A nanobody against a putative transcriptional regulator

The starting design is a nanobody set against a putative transcriptional regulator from Pseudomonadota, possibly a single domain of it. All structures and effects described here come from computer prediction, and none has been confirmed by experiment.

Target: MSKPSVPWCSVSATVDVISGKWKPTILYYLKDQPRRFNELRRLTPYITQRMLTLQLRALENDGIISRTVLGQVPPSVEYAITDRGLTLAPLLDQMGDWGEAYVRRSEEGAAREDATAPTSTAGSAAPRS

Starting nanobody: EVQLVESGGGLVQAGESLRLSCAASGSISSIGSMGWYRQPPGKQREGVAAIYRRGYKVYAESVKGRFAISKANAKNTVYLQMNSLRPEDTAVYYCKVDQDLKRYWGQGTQVTVSS

In silico complex, binder last:
């Protein structure tokens, strides 16, 4: 049985770089500041050390983050988003905007069944998208 | 929690300039990305400008060349210099800051541009 040919897709190329349960989350932390491995572990308490290592390695191999040895005693490794990786930051923000609006729309759908919902104060609250 | 305070809005004539400020305070651990959004009357909120690590900046096409974003890291403050303002720039302007997967929004500052 021959393998099917899969057409190239630019969206799929982007997804291949950022896909994975934790890659978007890791990138969200690293776009803000460099972080040491144990700091990333503390920030992602439900990810195993093995899974975190694999996700970081994949991002490093794709050139999206860099790994720098800061010291040997104690051993200290720092991860940082690269210039190439930073070009993903606006995309991640747009994904976050869409996701936040998606969740808020679902909550507002439930709230619209309640006749006591505020009707005139939208300008004083956090914006929705 | 992080609190954001926008300032610098107001009423101006077309072609004039305004400078918006957004100061972050509270439990600030790391702010690497800050941005400005706006909600024109009767429309959905839209992105205006953002600044990331090492000074990487992006702008909406409608404001490129007219608006400039900058930040003062020591003050946890982001600025939006708005030049050559047009009536279509009229909106409530919101600042956004990301910290530890949380997205914080200011309460907004009104910018009104009259012809």

Numbering is sequential along each chain, with no antibody scheme applied. CDR1 hydrogen-bonds to the target's Lys31 and Gln33. CDR2 lies over target residues 31 to 34 and the helical stretch from Leu86 to Asp93. CDR3 rests against the target's Thr25, Tyr28 and Tyr29 and forms salt bridges with its Lys31, Arg35, Asp93, Asp97 and Glu100. This design serves as the current lead when the trials begin.

What does V58F do in CDR2? It is predicted to be beneficial and joins the current lead. Valine and phenylalanine both rest against the target's Pro90, but the aromatic ring probably covers the nonpolar proline more fully.

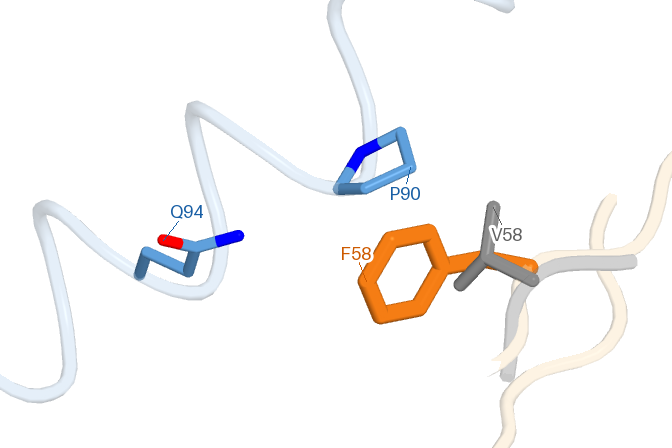
V58F beside target Pro90 and Gln94, with the old side chain gray, the new one orange and target residues blue. Dashes in these pictures mark polar contacts in a single prediction; a bond that most other predictions lack is treated as absent in the text.

How do G32S in CDR1 and Y52S in CDR2 fare together? They are predicted to be strongly deleterious, and the nanobody can no longer be placed reliably. Its Gly32 only grazes the target's Asp32, whereas its Tyr52 covers Ala89 and Pro90 and hydrogen-bonds to Asp93. Serine is probably too short to do the tyrosine's work, though either mutation could be responsible.

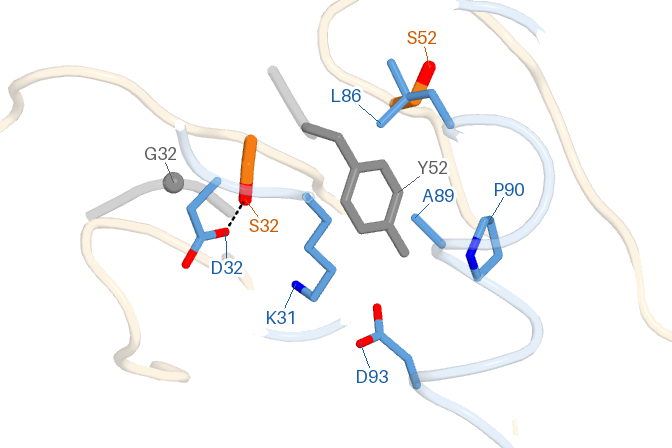
Y52S and G32S near target Asp32, Ala89, Pro90 and Asp93.

What about Y56H in CDR2? This mutation alone is predicted to be strongly deleterious, leaving the docking uncertain. The nanobody's Tyr56 lies across the target's Leu86, Thr87 and Pro90, and the smaller, more polar histidine may suit that largely nonpolar patch poorly.

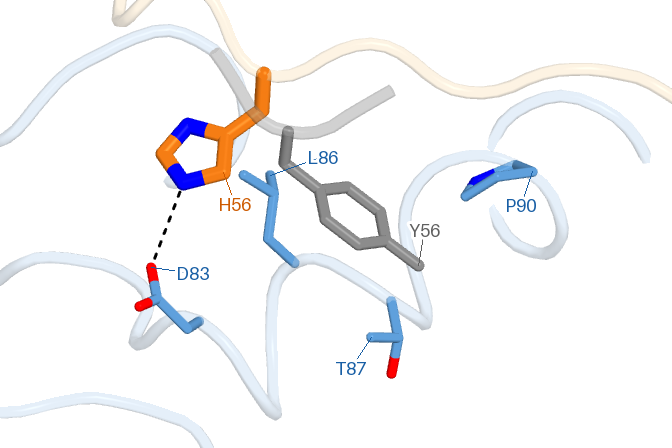
Y56H with target Leu86, Thr87 and Pro90.

What follows from S30L in CDR1 with Y52F? The predicted effect is strongly deleterious. Leucine gives up the serine's hydrogen bond to target Gln33. Phenylalanine still covers target Ala89 and Pro90, but has no hydroxyl to offer Asp93. Either lost bond could matter, and this trial cannot separate them.

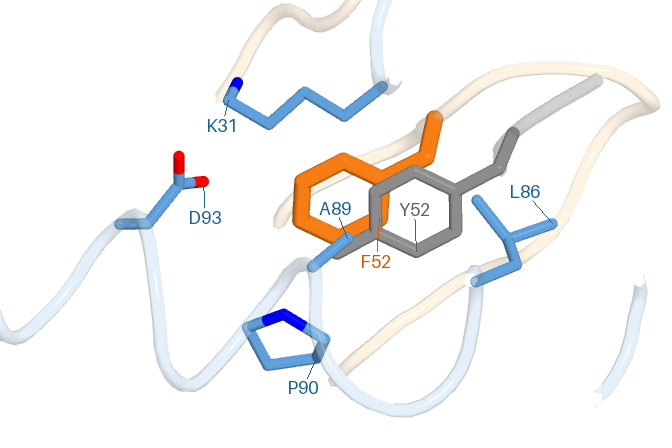
Y52F facing target Ala89, Pro90 and Asp93.

What if F58V is paired with L101Y in CDR3? A strongly deleterious result is predicted. Valine reverses the earlier gain, while tyrosine keeps the leucine's contacts with target Tyr28 and Tyr29 but loses Thr25. The nanobody shifts, and its Ser33 and Arg53 let go of target Lys31, suggesting that the ring fits awkwardly.

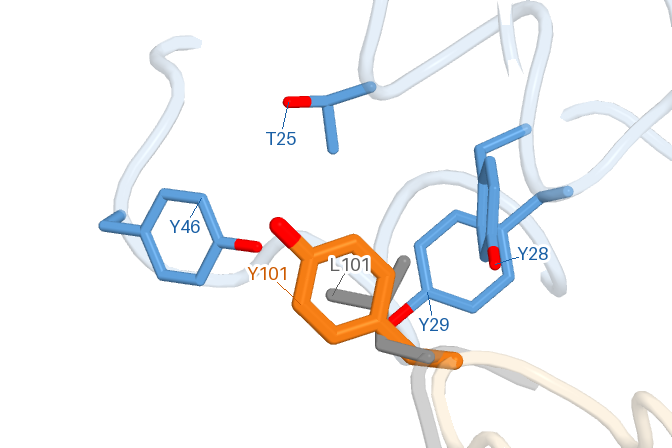
L101Y among target Thr25, Tyr28, Tyr29 and Tyr46.

How does the design respond to I28T in CDR1 and R53Y in CDR2? The pair is predicted to be beneficial, and both are carried forward. Nanobody position 28 has no lasting contact either way. Like the arginine, Tyr53 lies against target Asp32, Gln33 and Pro34, but it trades Leu86 for Ile81 and adds a backbone-to-backbone hydrogen bond with Lys31. The nanobody's Ser33 also gains a bond to Asp32. A closer fit here is plausible, although neither mutation is tested alone.

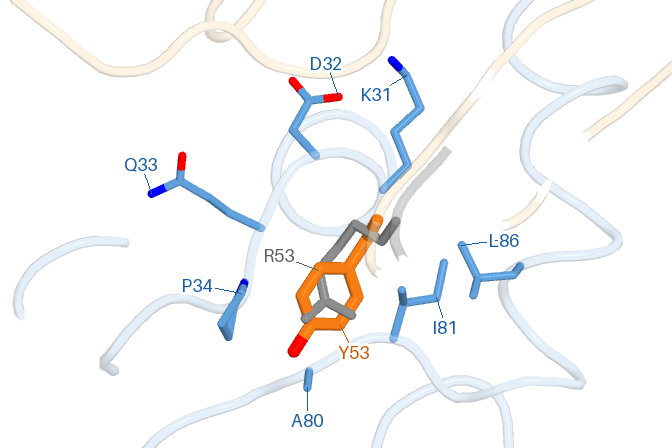
R53Y with target Lys31, Asp32, Gln33, Pro34 and Ile81.

What happens with Y53S and F58V? Together they are predicted to be neutral, so the current lead stays. Serine loses the ring's contacts but keeps the backbone bond to target Lys31, and valine still touches Pro90. That backbone bond may count for more than side-chain bulk at position 53, though the contacts do not explain why losing both rings costs so little.

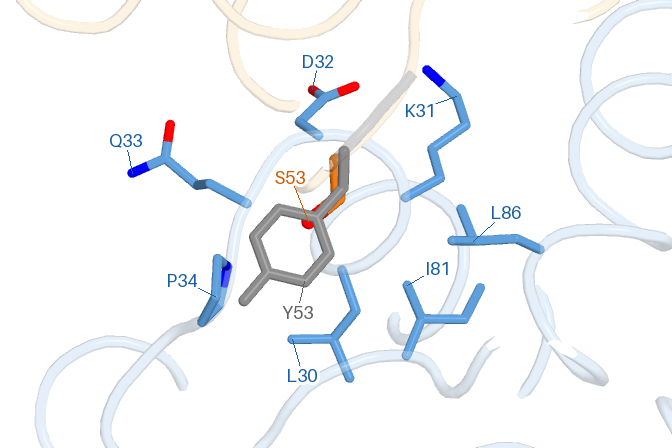
Y53S near target Lys31, Asp32, Gln33, Pro34 and Ile81.

Does K102R in CDR3 make a difference? It is predicted to be neutral and is not adopted. Both side chains are positive, and neither engages the target consistently. The nanobody's Ser30 loses its bond to target Gln33 without evident cost.

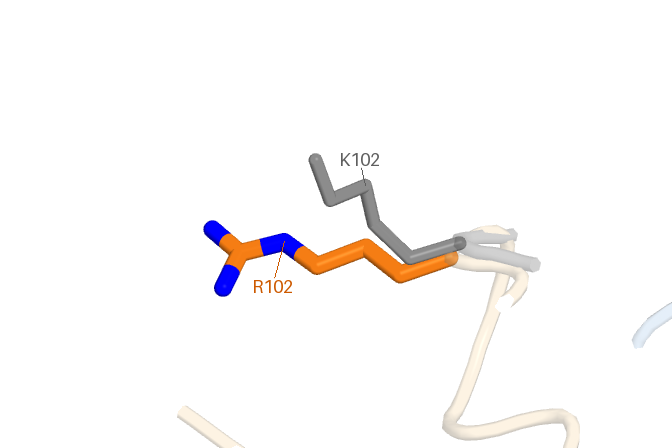
K102R, with no target residue near enough to draw.

What comes of G32Y with R54M in CDR2? The combination is predicted to be strongly deleterious. Tyrosine adds contacts with target Asp32 and Gln33, but methionine forfeits the arginine's salt bridge to Asp83 and hydrogen bond to the Ile81 backbone. The cost may lie in those polar links, or in crowding where the glycine sat.

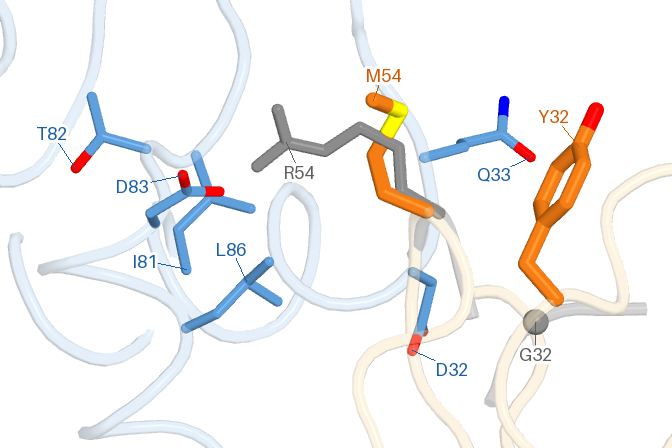
R54M and G32Y with target Asp32, Gln33, Ile81 and Asp83.

And G55D in CDR2 together with K102R? This pairing is predicted to be beneficial, and both enter the current lead. Since K102R alone is neutral on the same background, the gain seems to come from G55D or from the combination. Neither position holds a contact with the target, so the contacts offer no explanation.

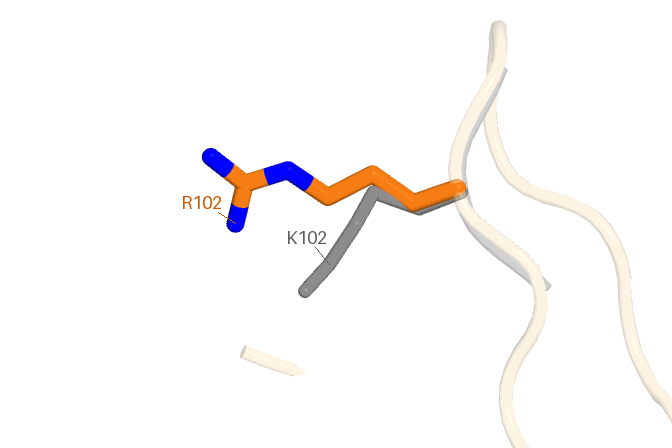
K102R, shown without target residues because none lies close enough.

How do G32H and L101W perform? They are predicted to be strongly deleterious. Histidine touches target Asp32 and Gln33, while the nanobody's Ser33 loses its bond to Asp32. Tryptophan, like tyrosine earlier, keeps target Tyr28 and Tyr29 but misses Thr25. Either site may lack room for a ring.

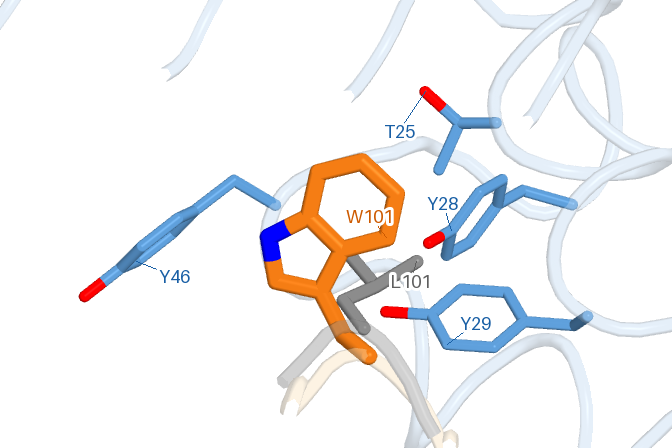
L101W beside target Thr25, Tyr28, Tyr29 and Tyr46.

What is the effect of Y53W with R103E in CDR3? The prediction is strongly deleterious. Tryptophan keeps most of the tyrosine's contacts, apart from target Ile81. The nanobody's Arg103 forms salt bridges with target Asp97 and Glu100, and hydrogen-bonds to Tyr28 and the backbone of Asp93 and Gly96. Glutamate loses all of this and the nanobody shifts, plausibly because the acidic patch repels it.

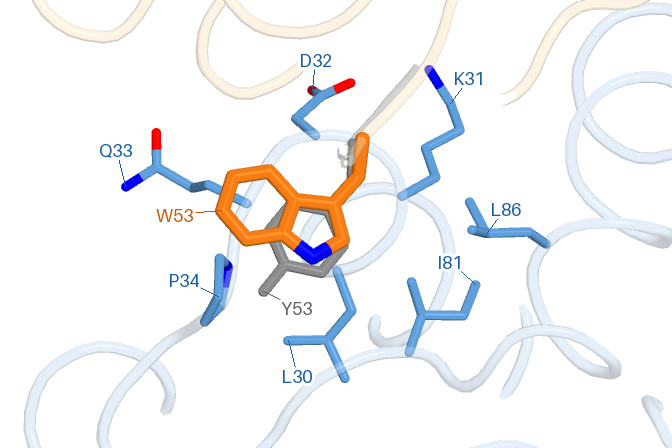
Y53W against target Lys31, Asp32, Gln33, Pro34 and Ile81.

What about G32S alongside D98N in CDR3? These are predicted to be strongly deleterious. Each new residue makes a hydrogen bond, serine to the target's Asp32 backbone and asparagine to its Asp93. However, the aspartate's salt bridge to target Lys31 and bond to Tyr28 disappear, as do the bonds from the nanobody's Ser33. These losses may outweigh any relief from removing a negative charge near target Asp32 and Asp93.

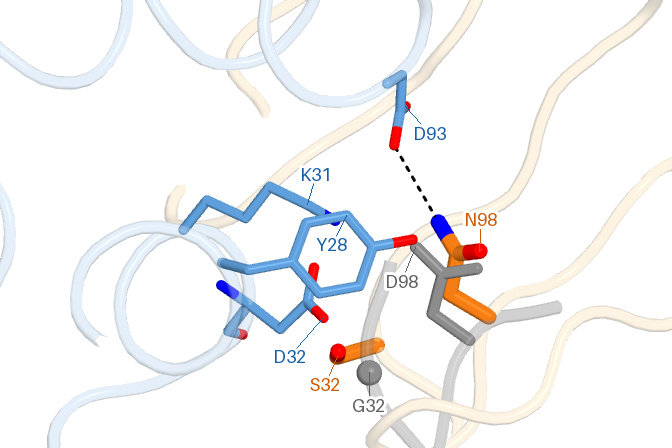
D98N and G32S with target Tyr28, Lys31, Asp32 and Asp93.

Where do Y53R and F58T leave the design? They are predicted to be deleterious, though less severely. Arginine still lies along target residues 31 to 34 but lacks the Ile81 contact and the backbone bond to Lys31, which even serine keeps. Threonine still meets target Pro90, but its greater polarity may add to the cost.

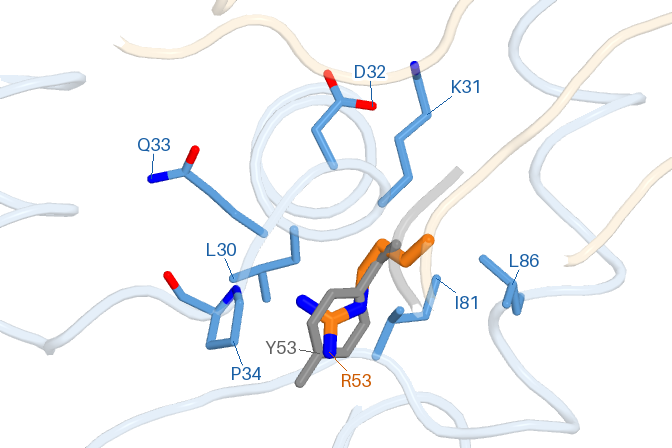
Y53R near target Lys31, Asp32, Gln33, Pro34 and Ile81.

What does R103L do by itself? It is predicted to be strongly deleterious. Leucine makes none of the arginine's contacts, and the nanobody's Lys96 switches its salt bridge from target Asp93 to Asp97. Because leucine is uncharged, losing the arginine's network appears costly even without repulsion.

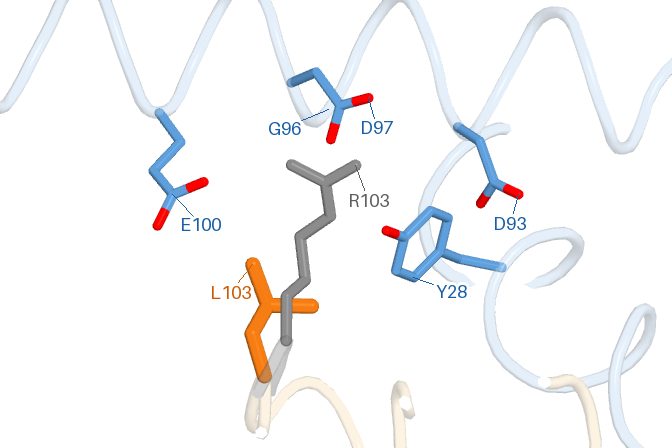
R103L facing target Tyr28, Asp93, Gly96, Asp97 and Glu100.

The best design overall carries I28T, R53Y, G55D, V58F and K102R. It is predicted to be far better than the start, with a confidently modelled interface.

Final nanobody: EVQLVESGGGLVQAGESLRLSCAASGSTSSIGSMGWYRQPPGKQREGVAAIYYRDYKFYAESVKGRFAISKANAKNTVYLQMNSLRPEDTAVYYCKVDQDLRRYWGQGTQVTVSS

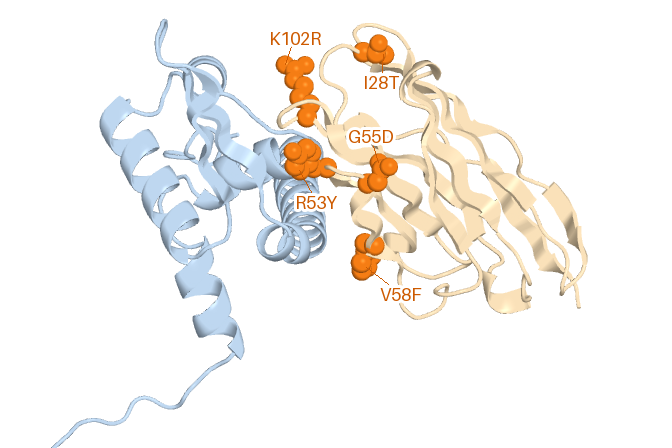
The final complex, with the target pale blue, the nanobody pale orange and side chains that differ from the start as orange spheres.

What does this target want from a binder? Single mutations give the clearest evidence. The predictions favor arginine at nanobody position 103 against the target's Asp97 and Glu100, tyrosine at 56 over Leu86 and Thr87, and phenylalanine at 58 on Pro90, although valine there is tolerated alongside Ser53.

Paired mutations suggest, less firmly, keeping the nanobody's Tyr52 for target Asp93, Arg54 for Asp83, Asp98 for Lys31 and Leu101 for the patch around Thr25. They also favor a residue at 53 that allows the backbone bond to Lys31, such as tyrosine or serine, and aspartate at 55 with arginine at 102. The predictions argue against removing these charged partners, shrinking Tyr52 or Tyr56, or placing a ring at 101. The nanobody's Gly32 is best left alone, since every design replacing it fares far worse, though always with a second mutation present.